Side-chain swaps in a minibinder against a Yersinia SMI1/KNR4 family protein

The target, an SMI1/KNR4 family protein from the Yersinia pseudotuberculosis complex: MRNIVDDLSRVGKILGYMIHPKFTGHVEQHDFGRGIGAVQPDFGDQYLEFVSLMDGFIIDGYSVYGLSNYDEVHNELFEYNDEQTNILREAPELVVDEINYLIFIGSTGTDSFVYDVRTHKWEVRDRIAIDEAYESFDSLVEFLAAQLARIKADNDL

The starting binder, 71 residues long: SKRIERALRLFRKELPKLKIQIKIYERRVEEVAEKRPGNVEAVLKAIEYYLKLLERFVENMIDRIKALLRA

Backbone model:
Amino acid sequence: MRNIVDDLSRVGKILGYMIHPKFTGHVEQHDFGRGIGAVQPDFGDQYLEFVSLMDGFIIDGYSVYGLSNYDEVHNELFEYNDEQTNILREAPELVVDEINYLIFIGSTGTDSFVYDVRTHKWEVRDRIAIDEAYESFDSLVEFLAAQLARIKADNDL
Amino acid sequence: SKRIERALRLFRKELPKLKIQIKIYERRVEEVAEKRPGNVEAVLKAIEYYLKLLERFVENMIDRIKALLRA
């Protein structure tokens, strides 16, 4: 994890992005409200390790949510997921049933980054369709490494 | 101009994606209207939802342009 976060920080600074500090607050239990349940230890252990080093990021259109808000765009994990839960309650025809099993962790302009509680996979999905994974990773470290590799390739780094 | 070249590359790459999203969102709103004929609230909620997705895409692009100005 640390090596990937250090590279993210280096690349983000080169590209002119503010690097978020480590998260030092307390994380209360959150059930995401979609039948996911309050306890997801595989997600929690990996995600908390990440935010303890870098509280989310926005680099070259790649966004991973943190636990604090650093700009006018709300990229906070629980706020975003609560919004998705409210959409499901208020207008279920707008979303597919798949969101009941997905923790949204970030996005690009065209894709959603998610954790699937059924498979324990970190995934890239179409932001609109959401029902099919383009890519699937066994760990957050592997997921982040893949995104970092794309950021580097897109910028000749 | 290296920053101008990077800004133009970004704009040329991302603008076609925005056009595709607009077409898809129009179709998704039409589908809501077809499934729920006469349900004005459902259609307006769908429109608001997709307009917020477009807003987030545009904000992402603006932030990337701002980063080029700082780089």

The site mixes loops and helices with a few strand residues. Binder helix 1 rests I24 and Y25 on target I128 and pairs K13 with target D154. Helix 2 sets Y49 against target I87 and L94, F57 against target G109, and N60 and R64 along the target's D60 and G61 loop.

All structures and binding effects here come from computation, not experiment. Each design is compared with the reference, the best design so far, which at first is the starting binder. Swaps always refer to the binder.

R6D/F57N: a far worse binder, by prediction. In the reference, R6 on helix 1 only grazes target L15 and N155, while F57 lies on target G109. Glycine leaves the backbone open to a flat ring, so losing that cover is a plausible cost. But the variant has no reliable pose, and neither swap is tested alone.

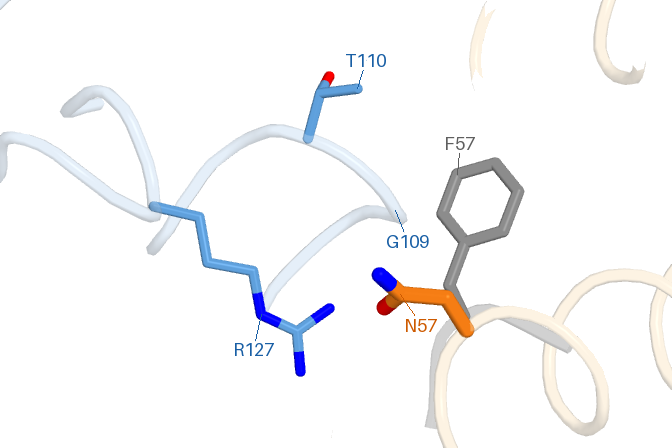
F57N laid onto the earlier design's pose, with the old side chain gray, the new one orange and target G109, T110 and R127 blue. Dashes in these pictures mark polar contacts in a single prediction; the text counts only contacts that most of the models share.

Grafting K45Y onto the reference leaves its predicted grip about unchanged. On helix 2, the lysine's salt bridge to target E90 gives way to tyrosine packing against target I87, E90 and L94, and binder L53 gains a backbone hydrogen bond to target R127. The gains seem to offset the lost charge pair. K45 stays.

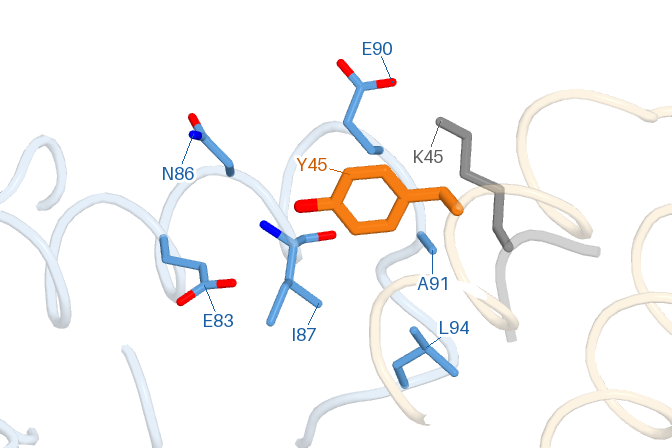
K45Y with target I87, E90 and L94.

For R56N, the computed result is rough parity with the reference. The helix 2 arginine hydrogen-bonds to target N75 and leans on target R127, another positive charge, whereas asparagine hardly reaches R127. Relief from repulsion may balance the lost contacts. The swap is not kept.

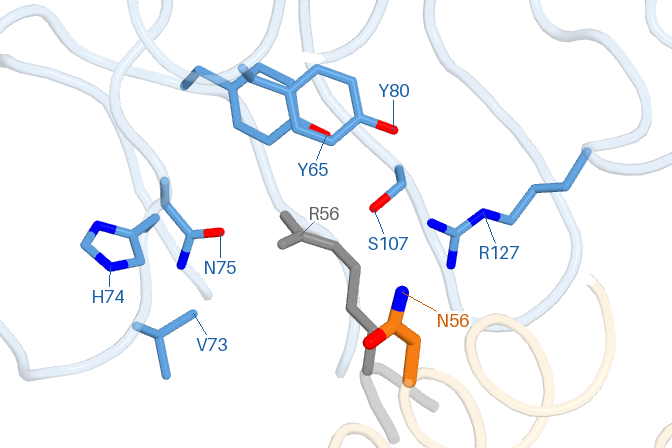
R56N with target V73, N75 and R127.

Introducing I24V is expected to leave binding much as it is. Valine is one carbon smaller than isoleucine but still sits against target I128, which suggests that carbon contributes little. The reference stands.

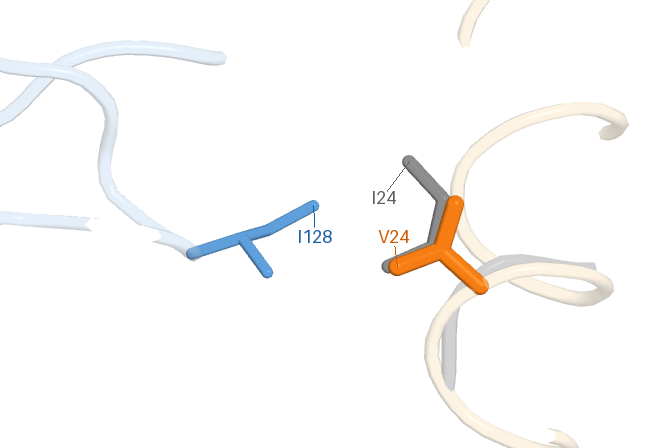
I24V beside target I128.

The Q21V/A46S change seems, in the model, to hurt. Q21 on helix 1 only brushes target G109 and T110, as A46 on helix 2 does target L94. Such light contacts don't explain the loss, and the variant gives no trustworthy pose to inspect. Both swaps are dropped.

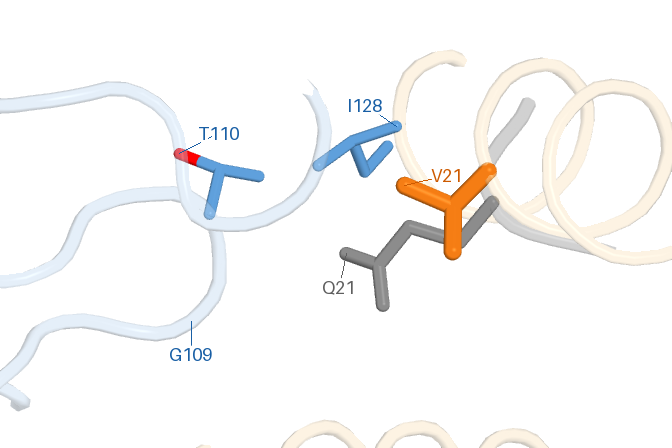
Q21V with target G109, T110 and I128.

In terms of predicted binding, Q21K/N60S makes the design inferior to the reference. Q21 has little contact to lose, but binder N60 nestles against target G61 and hydrogen-bonds to its backbone. Serine may be too short to do the same, though with paired swaps and an uncertain pose that remains a guess. Neither is kept.

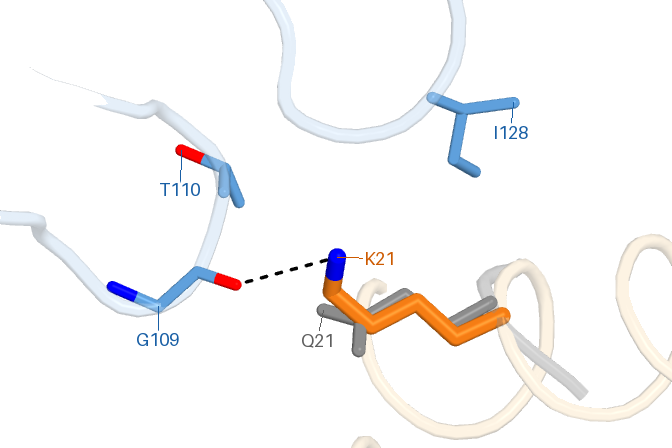
Q21K with target G109, T110 and I128.

R6E/Y49W: a worse binder in the prediction. R6 sits at the fringe of the site, while Y49 covers target I87 and L94, and the variant cannot be placed with confidence. Tryptophan could be too bulky for that patch, or glutamate unwelcome near the target's acidic C-terminal end. The reference holds.

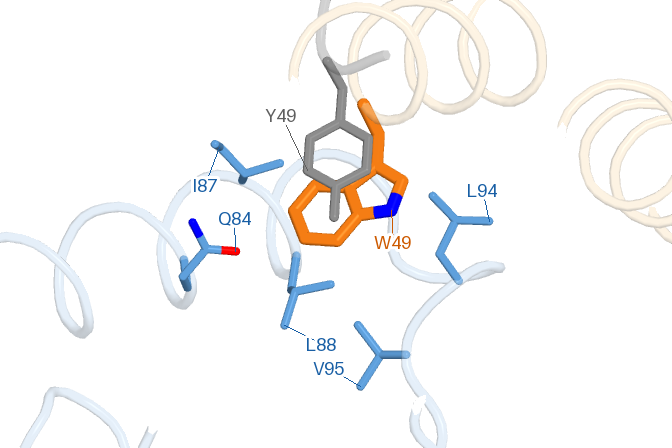
Y49W with target Q84, I87 and L94.

Putting L53Y into the reference leaves its modelled grip about the same. The helix 2 leucine just skims target R127, whereas tyrosine presses against both R127 and I128. Binder R9 also gains a salt bridge to target D156, and binder Q21 settles against target T110 and I128. The contacts don't reveal why this brings no benefit, and L53 stays.

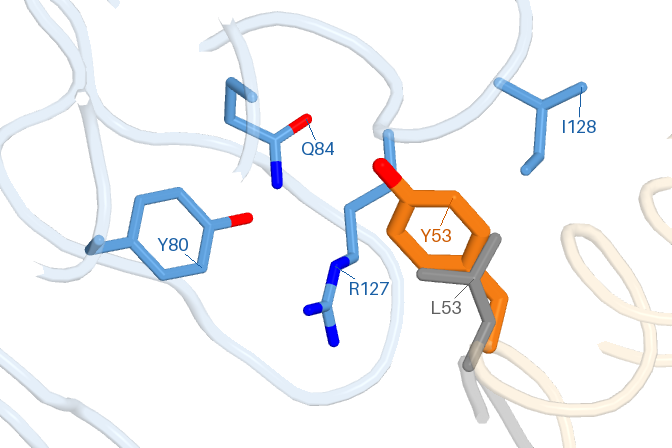
L53Y with target Y80, R127 and I128.

For Y49L/R70L, the predicted result is a large loss relative to the reference. The swaps remove the ring lying on target I87 and L94 and the arginine, late in helix 2, that hydrogen-bonds to the backbone of target G16. Leucine offers neither a broad flat face nor a side-chain donor, so either could matter. No dependable pose emerges, and both are dropped.

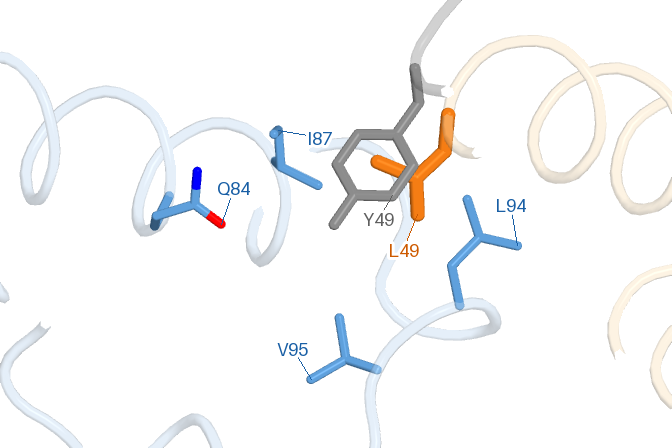
Y49L with target I87, L94 and V95.

Introducing A67Y is predicted to leave binding essentially intact. Alanine on helix 2 touches target Y17, and tyrosine extends that contact to G16. Binder R9 picks up polar contacts with target D154 and D156, and binder Q21 with the backbone of target T110, but binder R70 loses its bond to target G16. It looks like an even trade and is not carried forward.

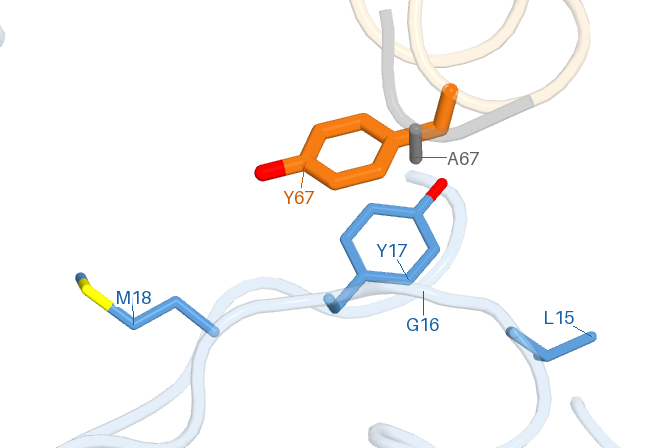
A67Y with target G16 and Y17.

The V32R change seems to do next to nothing to computed binding. Either side chain at this helix 1 position only grazes target L94. Binder Q21 gains packing against target T110 and I128 and a hydrogen bond to target D126, with no evident payoff. V32 stays.

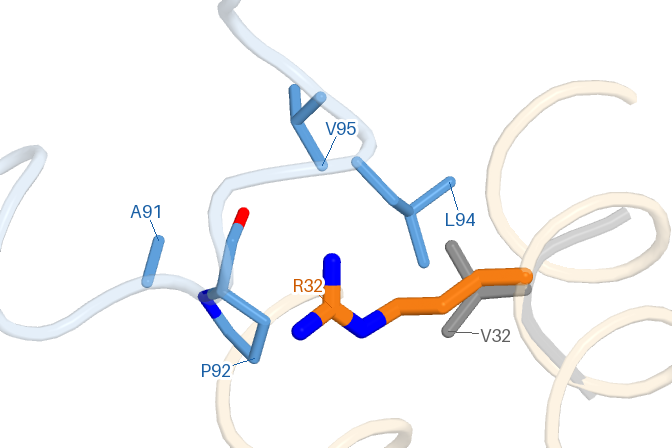
V32R, with the old binder laid onto the new pose, near target A91, P92 and L94.

In terms of modelled binding, I24K makes the design superior to the reference. Lysine still lies against target I128 and adds a salt bridge to target D126. Binder Q21 also closes onto target T110 and I128, and binder V32 onto target E93. Since valine keeps the I128 contact without helping, the charged tip is the likely advantage. This design becomes the reference.

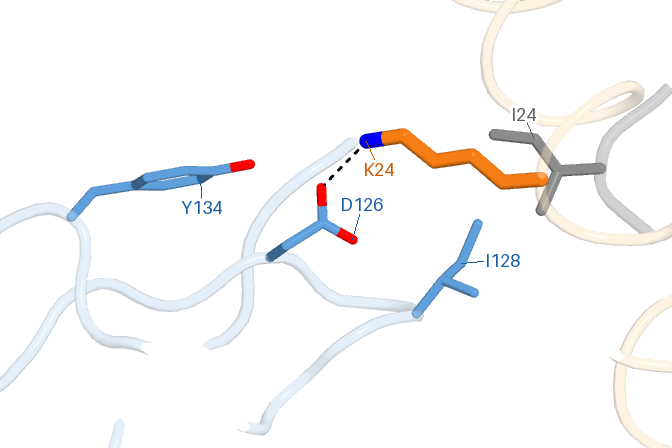
I24K with target D126, I128 and Y134.

Y25A: a far better binder, by prediction. Tyrosine rests on target I128, which alanine scarcely reaches. However, binder R28 now lies on target A129 and forms a salt bridge with target D131, and binder L53 meets target I128. The ring may have been keeping its neighbours from seating on this loop. Hydrogen bonds from binder R6 to target N155 and binder R70 to target G16 are lost, apparently an affordable price. The reference now carries I24K/Y25A.

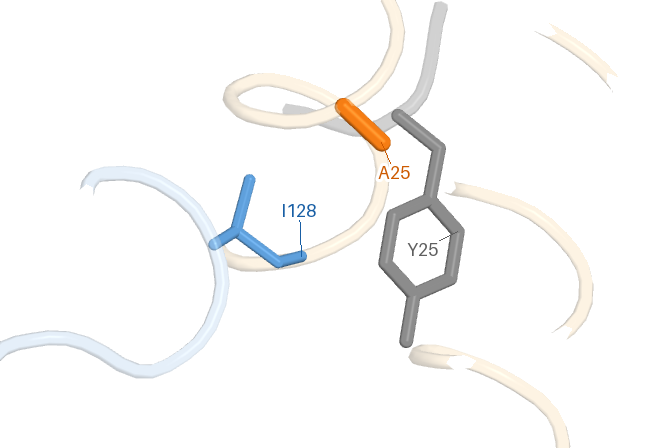
Y25A beside target I128.

Grafting Y49F/L54E onto the reference loosens its predicted grip. Phenylalanine preserves the packing against target I87 and L94, while at position 54 on helix 2 glutamate largely gives up leucine's contact with target I128. That makes a charge beside a nonpolar side chain the likelier culprit, though the missing tyrosine hydroxyl can't be excluded. Neither swap is kept.

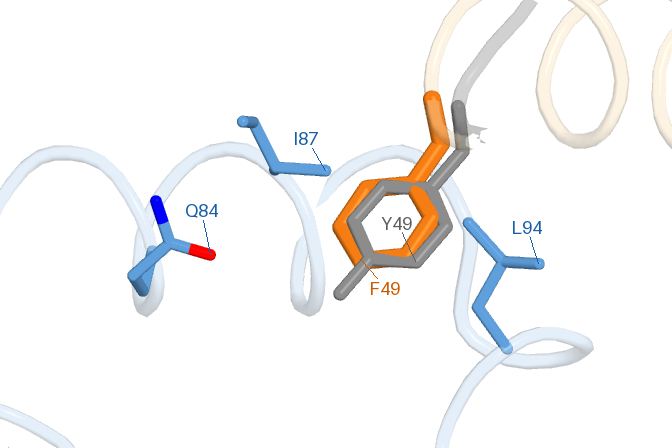
Y49F with target Q84, I87 and L94.

For N60H, the computed result is a loss relative to the reference. Asparagine hydrogen-bonds to the backbone of target G61 and here sits against target G109. Histidine makes only glancing contact with target G61, S63, S107 and T108. Its ring probably cannot reproduce the amide's geometry, so N60 stays.

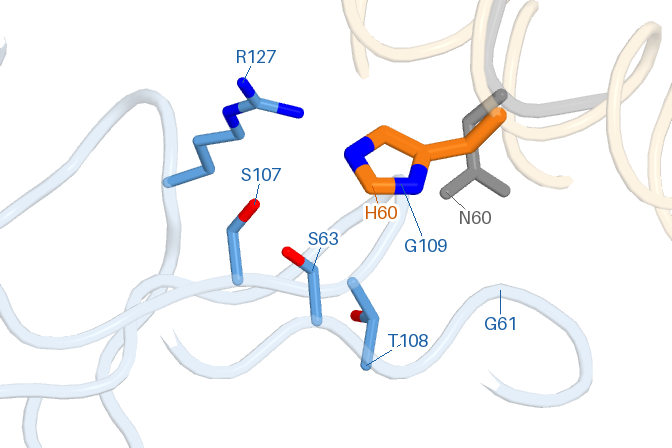
N60H with target G61, S63, S107, T108 and G109.

Introducing L68R/A71R is predicted to raise binding. Neither original residue has a lasting contact with the target. R68, near the end of helix 2, forms a salt bridge with target D60 and hydrogen-bonds to target N155 and the backbone of D154, while the terminal R71 merely brushes target L15. Binder R64 adds a salt bridge to target D154, and binder A67 leaves target Y17. The contacts point to R68 suiting this acidic patch, but the swaps are not separated. Both are kept.

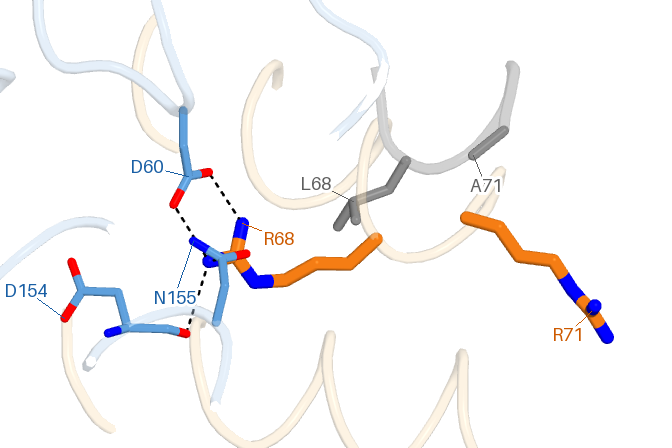
L68R/A71R with target D60, D154 and N155.

The best design overall is I24K/Y25A/L68R/A71R, predicted to bind far better than the start, with a confidently modelled interface: SKRIERALRLFRKELPKLKIQIKKAERRVEEVAEKRPGNVEAVLKAIEYYLKLLERFVENMIDRIKARLRR

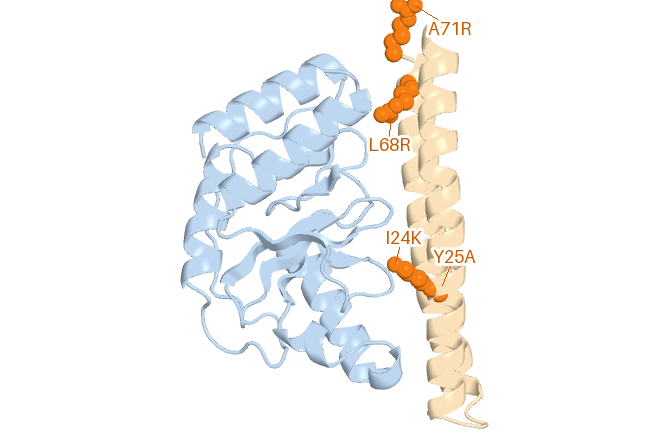
The whole final complex, with the target pale blue, the binder pale orange and side chains that differ from the start as orange spheres.

The predictions favor nonpolar packing around target I128, bordered by positive side chains that reach the target's acids. On helix 1, that means lysine at 24, which in the final model touches target I128, pairs with D126 and E132 and hydrogen-bonds to Y134. It also means a small residue at 25, which seems to let binder R28 reach target D131 and binder L53 join Y50 and L54 on target I128.

Along helix 2, the favored design has aromatic rings at 49, over target I87 and L94, and at 57, over target G109 and T110, although both positions are only changed in paired swaps. It keeps asparagine at 60 for the backbone of target G61, and has arginines at 64 and 68 for target D60 and D154.

The predictions argue against tyrosine at 25 and histidine at 60 and, less certainly, against acids at 6 or 54 and replacing Q21. Extra contact alone is not enough, since tyrosines at 45, 53 and 67 each touch more of the target without improving predicted binding.